The target was FabZ, a 3-hydroxyacyl-[acyl-carrier-protein] dehydratase from Planctomycetia: MRWFWIDRFTEFVAGETAEAIKCISLSEEVVDEYSPCRTFLPASVIIEGIAQTGGLLLGQMSDFNDRIVLAKVTSSEFHFEAEPGTKLTYRVRITNNDEMGAMVEGTSHAGDRLQAKIDLMFARLDDERFKGVELFEPAEFCRMLRLLRLFEVGVYPDGSKVQIPDHMIEAEQAFLKIGV

The starting design was a 65-residue minibinder: DILLKFRMDFDDGVEADVTATLDDKDRIKSLEFELVSGDVFFFFSFYFIKLNKEIYKELKKLKKQ

The predicted pose of the binder on its target:
């Protein structure tokens, strides 16, 4: 689906930090829904973009096997509205991580201007009652991650490259055989 | 600053408590939410687009007092 509110990763350090960009276009219907005189990317959509950046950072830690959900936006601070023609750079950092969930700090910048600061709480649903519940079709999810260039830029802290998990490669291959 | 507090119903068993503050030009200064029921997967942009529309609707209701 076309629900990506990030255009691509520009940095991805497994288990630690990630950076993604969102380029705002006047052709996006969302930018003029709320004022006849102002065009801007809504604050909630910026939260979504940061949540996608952070959620994928967390998800990669389990090769995308854990079910990661956004439980809370704990605080946010918006300094200005981001208009069409702006490139937002989202940066996220995992600040607290355990078996139940994680805290993520995020920022949005337009160039070197701080546009927003957003704190998120994710819950990890890896309890046995939720094992085996698929959030996304694996082949389509893998395609999505390729489009976002996660595996292109992704590294571990030691500099080794993040690889596409075997179960996702296998799902893609199975899908292509069926679709032929 | 204008303070909005409301319960958002996303129609498929997903509900959240929302707190938003807006400046005197109706620009969002802060937006916080906490899930009450259901799950909000981070790729469900329909929820966040619907949330934004609801904030604006709540603002209009407050200004009609």
């Amino acid at each position: 689906m076309r629900w990506f509110w990030i255009d691509r990763f520009t940095e991805f350090v497994a288990g630690e930090t990630a950076e993604a960009i969102k380029c705002i276009s006047l052709s996006e219907e969302v930018v003029d829904e709320y004022s006849p005189c102002r065009t801007f990317l809504p604050a909630s959509v910026i939260i979504e973009g940061i949540a996608q950046t952070g959620g994928l950072l967390l998800g990669q830690m389990s090769d995308f096997n854990d079910r990661i959900v956004l439980a809370k936006v704990t605080s946010s601070e918006f300094h200005f509205e981001a208009e069409p023609g702006t490139k937002l750079t989202y940066r996220v950092r995992i600040t607290n991580n355990d078996e139940m969930g994680a805290m993520v700090e995020g920022t949005s910048h337009a160039g070197d201007r701080l546009q927003a600061k957003i704190d998120l709480m994710f819950a990890r649903l890896d309890d046995e009652r939720f094992k085996g519940v698929e959030l996304f079709e694996p082949a389509e999810f893998c395609r999505m991650l390729r489009l976002l260039r996660l595996f292109e830029v992704g590294v571990y802290p030691d500099g080794s490259k993040v690889q596409i998990p075997d179960h996702m490669i296998e799902a893609e291959q199975a899908f292509l055989k069926i679709g032929v | 600053d204008i303070l909005l507090k409301f319960r958002m119903d996303f129609d498929d068993g997903v509900e959240a408590d929302v707190t938003a503050t807006l400046d005197d030009k109706d620009r969002i200064k802060s937006l916080e939410f906490e899930l009450v029921s259901g799950d909000v997967f981070f790729f469900f942009s329909f929820y966040f687009i619907k949330l934004n529309k609801e904030i604006y609707k709540e603002l209009k209701k407050l200004k009609k007092q």

At the site, the binder's third strand paired with the edge of a target sheet, from Ala71 to Phe78. A phenylalanine-rich binder loop reached toward target Trp3, Gln52 and Leu56, and the helix after it lay across target Ser44 and Tyr34. All structures and binding changes here came from a computational model assessing predicted interfaces, and none was measured. Edits always refer to the binder, and the parent is the best design up to that point.

## Candidate 1

The edits were Leu31 to Tyr and Phe42 to Trp. Leu31 had rested on target Ser44 and Ile47, and Phe42 among target Ala51, Gln52, Leu56 and Ile68. This was probably a worse binder. Tyr31 added target Ala43, but Trp42 lost Ala51 and the hydrogen bond to Gln52, suggesting that the larger ring fitted poorly.

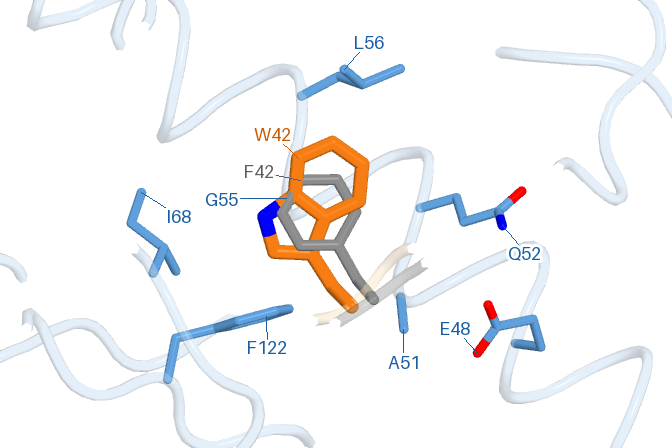
Phe42 to Trp near target Ala51, Gln52 and Ile68, with the old side chain gray, the new one orange and target residues blue. Each close-up shows one of several predicted models, with close polar atoms joined by dashes; some don't hold up in repeat predictions, and the text doesn't count them.

## Candidate 2

Phe33 went to Tyr and Leu35 to Glu. These strand residues had touched target Leu70 and Val73, and Ala71, respectively. Predicted binding was greatly diminished, and no reliable pose emerged. A hydroxyl or a charge may have been costly against this nonpolar surface.

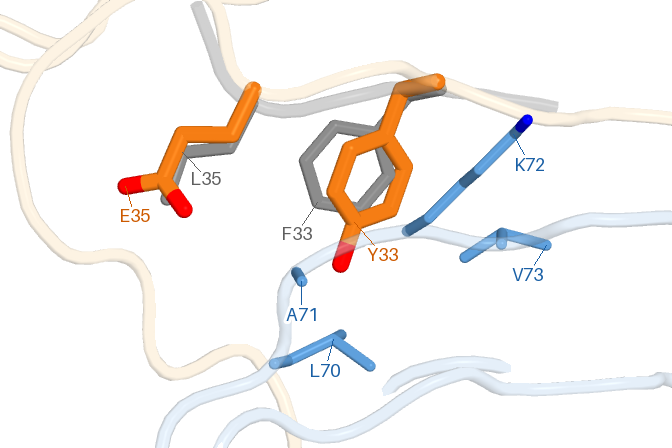
Phe33 to Tyr and Leu35 to Glu, overlaid on the parent's pose beside target Leu70 through Val73.

## Candidate 3

This candidate combined Asp26 to His, Leu31 to Val and Glu34 to Asp. Asp26 had grazed target Arg38, Leu31 had covered target Ile47, and Glu34 had formed a salt bridge with target Lys72. The modelled hold loosened sharply. The binder could not be placed with confidence, so shortened reach at 31 and 34 was only a guess at the cause.

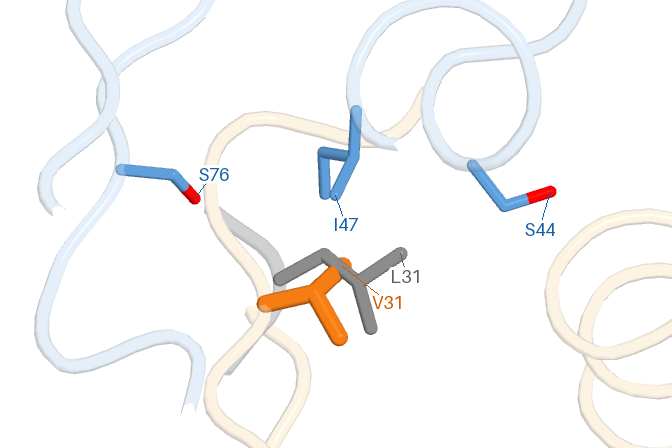
Leu31 to Val, superimposed on the parent's pose near target Ser44, Ile47 and Ser76.

## Candidate 4

Leu31, on target Ser44 and Ile47, went to Ile, and Phe33, on target Leu70 and Val73, went to His. Together the edits favored predicted binding, and this became the parent. Ile31 kept its contacts, His33 kept Val73 but left Leu70, and binder Leu51 reached Ser44. With the Glu34 salt bridge also gone, the contacts did not readily explain the gain.

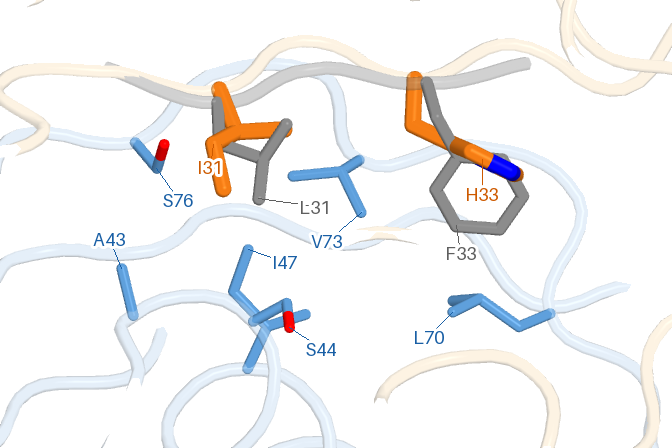
Leu31 to Ile and Phe33 to His, with target Ser44, Ile47, Leu70 and Val73.

## Candidate 5

The edits were Leu35 to Ile and Asp39 to Leu. Leu35 had paired with the backbone of target Ala71, and Asp39 had lain against target Val69, Leu125 and Phe130. The predicted verdict was an impaired binder. Ile35 kept the pairing, while Leu39 lost Val69. This loop position may have preferred a small acidic residue despite its greasy neighbors.

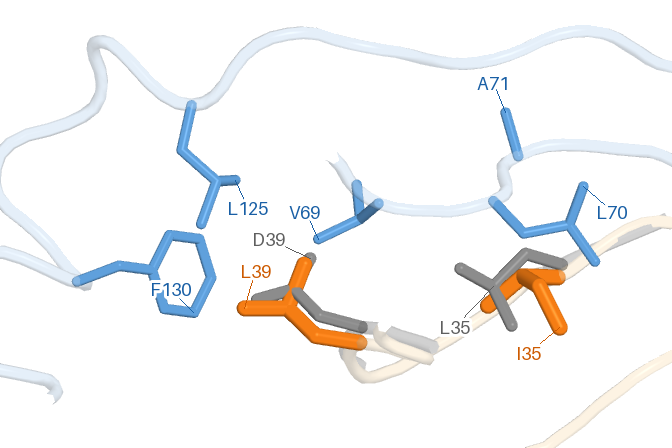
Asp39 to Leu and Leu35 to Ile, with target Val69, Ala71, Leu125 and Phe130.

## Candidate 6

Lys29 went to Arg, His33 to Met and Val40 to Phe. The old residues had made backbone hydrogen bonds with target Phe78, Val73 and Leu70, respectively. Against the parent, this was predicted to be the stronger binder, and all three edits were carried forward. Those bonds survived, Phe40 added packing on Leu70, and Asp39 gained a salt bridge to target Arg129. Either addition could have helped, though no edit was tested alone.

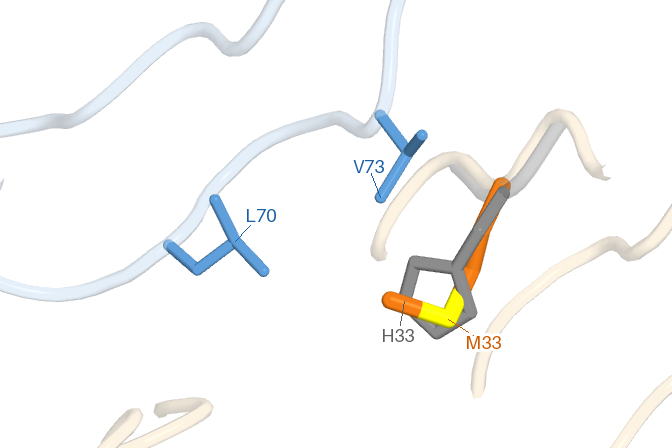
His33 to Met beside target Leu70 and Val73.

## Candidate 7

Here Phe43 went to Met and Phe48 to His. Phe43 had touched target Gln52, Leu56, Phe136 and Met144, while Phe48, in the helix, had covered target Ser44, Ile47, Glu48 and Leu70. The result was probably a worse binder. Met43 retained only Gln52, and His48 left Ile47 and Leu70 to hydrogen-bond with target Trp5. The new bond apparently did not repay the lost hydrophobic packing.

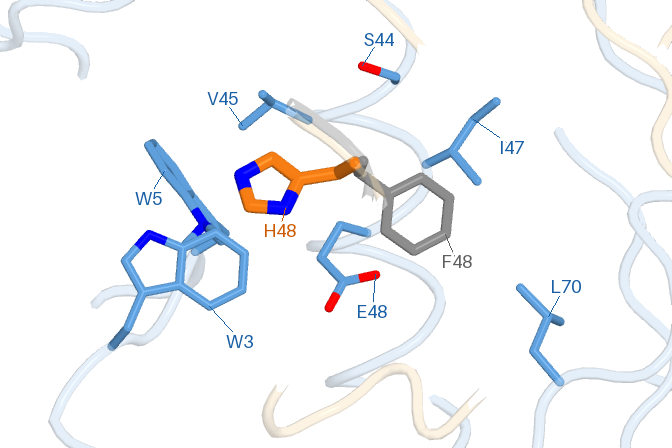
Phe48 to His among target Trp5, Ser44, Ile47, Glu48 and Leu70.

## Candidate 8

The edits were Ile31 to Ala, Ser45 to His and Phe48 to His. Ile31 and Phe48 had shared target Ser44 and Ile47, and Ser45 had only brushed target Trp3 and Glu48. Computed binding fell steeply. His45 reached Trp3, but neither Ala31 nor His48 touched Ile47, and binder Phe40 came off target Leu70. Uncovering both nonpolar residues was a likely cause.

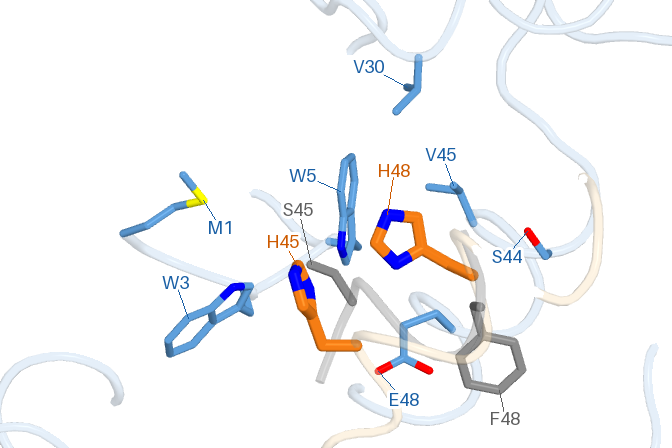
Phe48 to His and Ser45 to His, with target Trp3, Trp5, Ser44 and Glu48.

## Candidate 9

Phe42 went to Val and Asn52 to Gln. Phe42 had sat among target Ala51, Gln52, Ile68 and Phe122, and Asn52 against target Tyr34 and Pro42. The predicted hold tightened, making this the parent. Val42 touched fewer residues but picked up target Leu70. The binder's Gln52, one methylene longer, hydrogen-bonded to both backbone and side chain of target Ser44. Those bonds, an easier fit at 42, or both could have accounted for the gain.

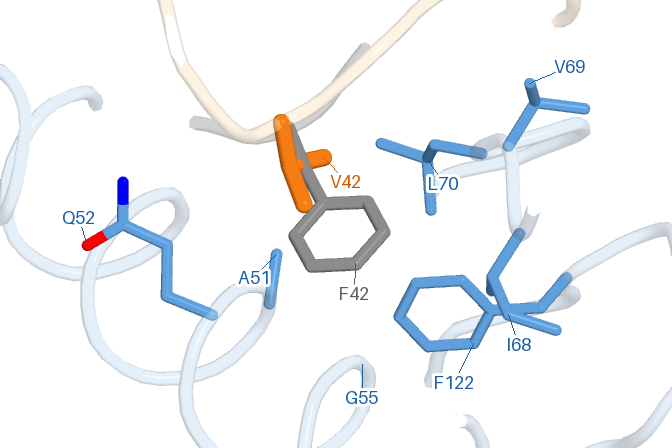
Phe42 to Val near target Ala51, Gln52, Leu70 and Phe122.

## Candidate 10

Leu35, on target Ala71, went to Ile, as did Val42, on target Ala51, Gln52 and Leu70. The pair had a roughly neutral influence on predicted binding, and the parent stayed. Ile35 kept Ala71, while Ile42 retained Ala51 and reached target Phe122. This tolerance hinted that Leu39 had been the liability in candidate 5.

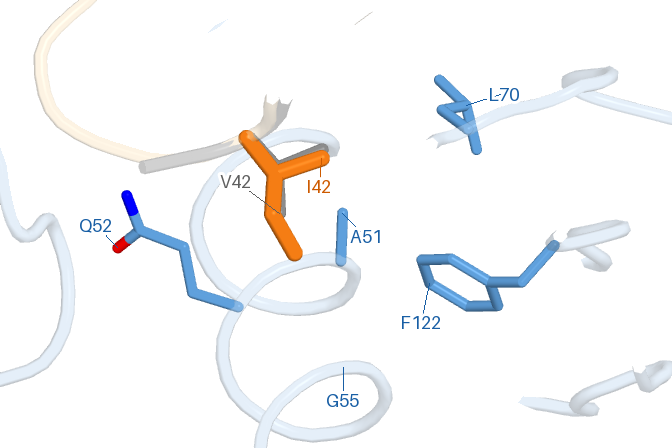
Val42 to Ile with target Ala51, Gln52, Leu70 and Phe122.

## Candidate 11

Val42 to Ile, at the target's Ala51 pocket, now came with Phe46 to Asp, where the ring had touched target Met1. The model's verdict was an about equivalent binder, and neither edit was kept. Ile42 sat as before and Asp46 met target Trp3, so the ring at 46 seemed dispensable.

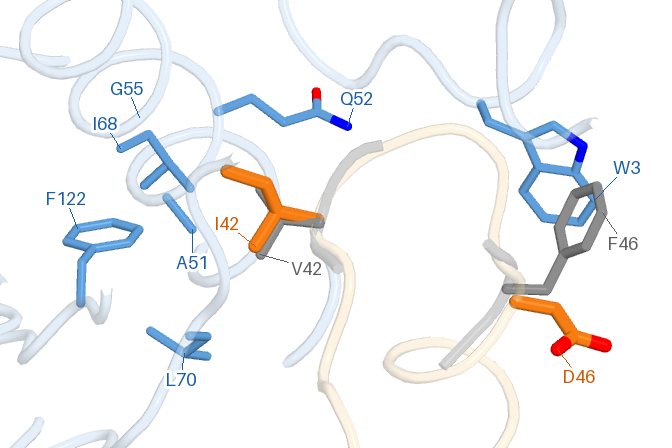
Val42 to Ile and Phe46 to Asp, with target Trp3, Ala51, Gln52 and Phe122.

## Candidate 12

The edits were Phe43 to Tyr and Ser45 to Phe. Phe43 had contacted target Trp3, Gln52, Leu56 and Phe136, whereas Ser45 made only glancing contacts. Versus the parent, this was probably a much weaker binder. Tyr43 lost Trp3 and Gln52, Phe45 scarcely reached Phe136, and binder Val42 lost its hydrogen bond. The extra bulk may have displaced the loop.

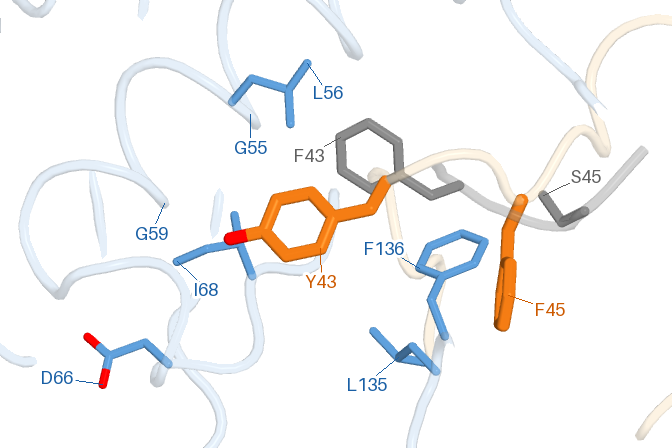
Phe43 to Tyr and Ser45 to Phe near target Leu56, Leu135 and Phe136.

## Candidate 13

Arg29 went to Phe and Met33 to Glu. They had paired with target Phe78 and Val73, with Met33 also packing against that valine. This was likely a worse binder. Both residues kept their contacts, leaving no clear explanation, although a carboxylate beside Val73 could have carried a desolvation cost.

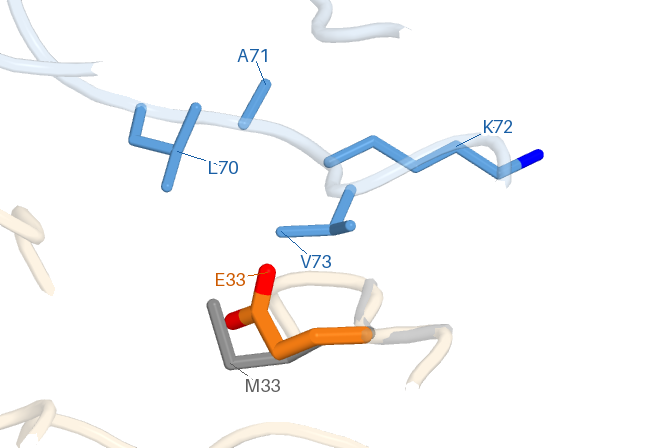
Met33 to Glu alongside target Leu70 through Val73.

## Candidate 14

This candidate carried Ile28 to Phe, Phe43 to Gln and Phe48 to His. Ile28 had touched target Ala43, Phe43 the target's Leu56 and Phe136, and Phe48 its Ile47 and Leu70. Predicted binding was greatly diminished. Phe28 kept Ala43, but Gln43 merely grazed target Leu135, His48 again turned to target Trp5, and binder Phe40 left Leu70. Two hydrophobic anchors appeared to have gone at once.

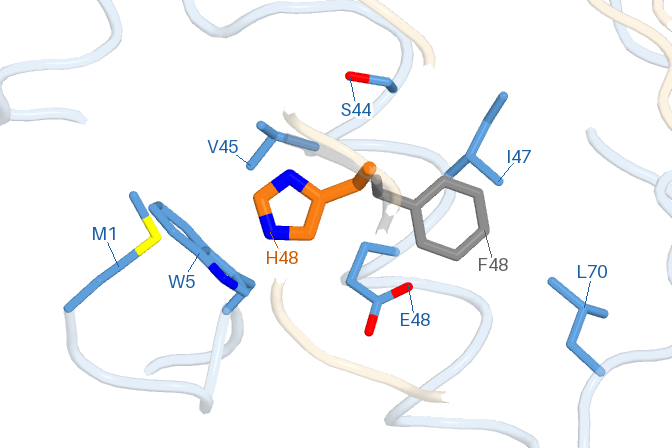
Phe48 to His with target Trp5, Ser44, Val45, Ile47 and Leu70.

## Candidate 15

The edits were Glu34 to Met, Asp39 to Ala and Leu51 to Tyr. Glu34 had leaned on target Lys72, Asp39 had touched target Leu125 and bridged to Arg129, and Leu51 had skimmed target Ser44. The modelled hold loosened considerably. Met34 and Tyr51 packed on the same neighbors, while Ala39 touched only target Phe130. Removing two acids beside basic target residues plausibly contributed.

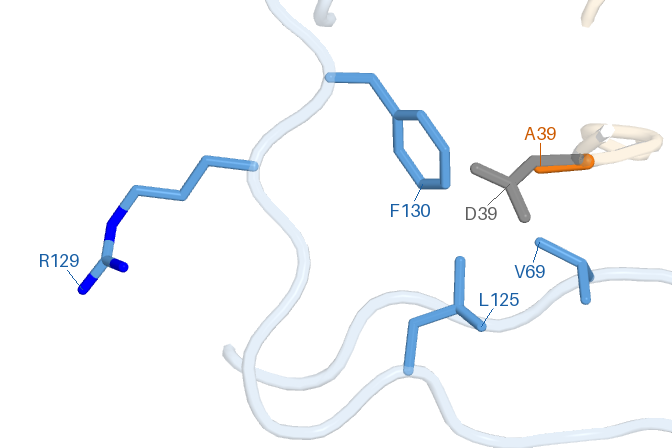
Asp39 to Ala near target Val69, Leu125, Arg129 and Phe130.

## Candidate 16

Val42, on target Ala51, Gln52 and Leu70, went to Gln, and Phe48, on target Ile47 and Leu70, went to Trp. The combination disfavored predicted binding. Trp48 preserved the old packing, but Gln42 made only marginal contacts and the Asp39 salt bridge disappeared. A polar amide probably suited this largely nonpolar pocket poorly.

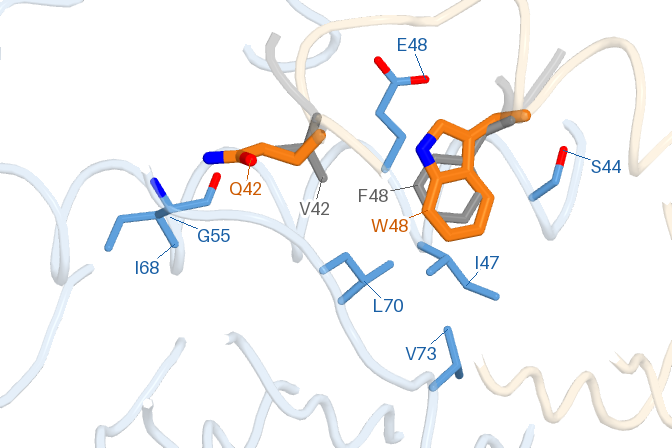
Phe48 to Trp and Val42 to Gln, with target Ser44, Ile47, Ile68 and Leu70.

## Candidate 17

Leu35, on target Ala71, went to Arg, and Tyr56, on target Tyr34, went to Trp. The predicted verdict was a severely impaired binder. Both kept their partners, but Asp39 lost its salt bridge to target Arg129. A charge at 35 may have been unwelcome, though the contacts hardly explained so large a drop.

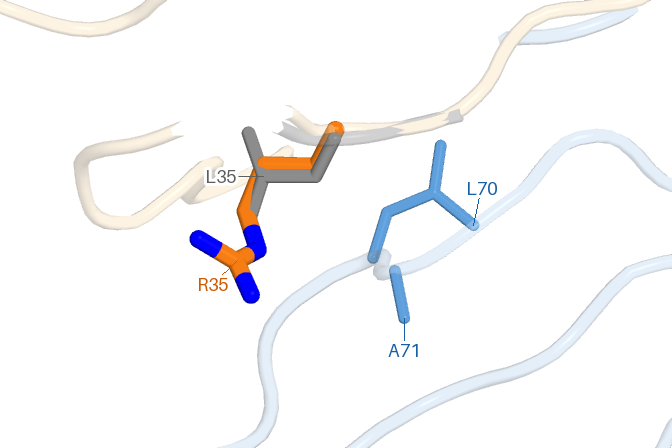
Leu35 to Arg beside target Leu70 and Ala71.

## The resulting design

Candidate 9 was the best overall, with a confidently modelled interface and predicted binding far better than at the start. It differed from the starting design at Arg29, Ile31, Met33, Phe40, Val42 and Gln52.

Its sequence was: DILLKFRMDFDDGVEADVTATLDDKDRIRSIEMELVSGDFFVFFSFYFIKLQKEIYKELKKLKKQ

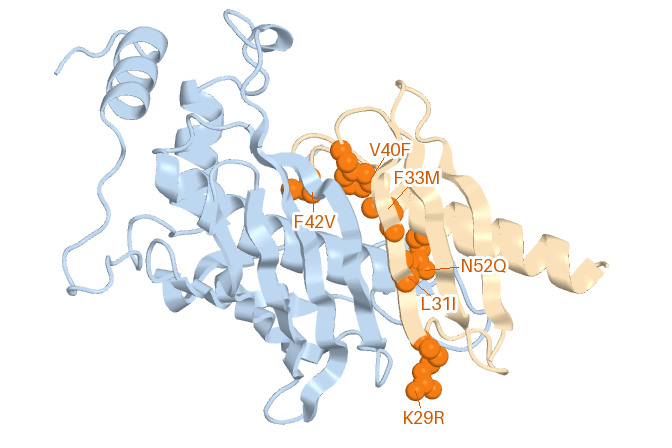
The final complex, with the target pale blue, the binder pale orange and side chains that differ from the start as orange spheres.

## What the target wants

Because edits came in groups, preferences at single positions remained inferences. The predictions favored a binder strand hydrogen-bonded along the target's sheet edge, with Ile at 31 covering target Ile47, Met at 33 on target Val73, and Leu or Ile at 35 on target Ala71. In the loop, they favored Asp at 39 for target Arg129, Phe at 40 on target Leu70, Val or Ile at 42 by target Ala51, and Phe at 43 against target Leu56 and Phe136. In the helix, they favored Phe at 48 over target Ile47 and Leu70, and Gln at 52 bonding to target Ser44.

They argued against charges at 33 or 35, Tyr at 33, smaller residues at 31, Trp or Gln at 42, bulk at 45 and His at 48, and against giving up Asp39 or Phe43.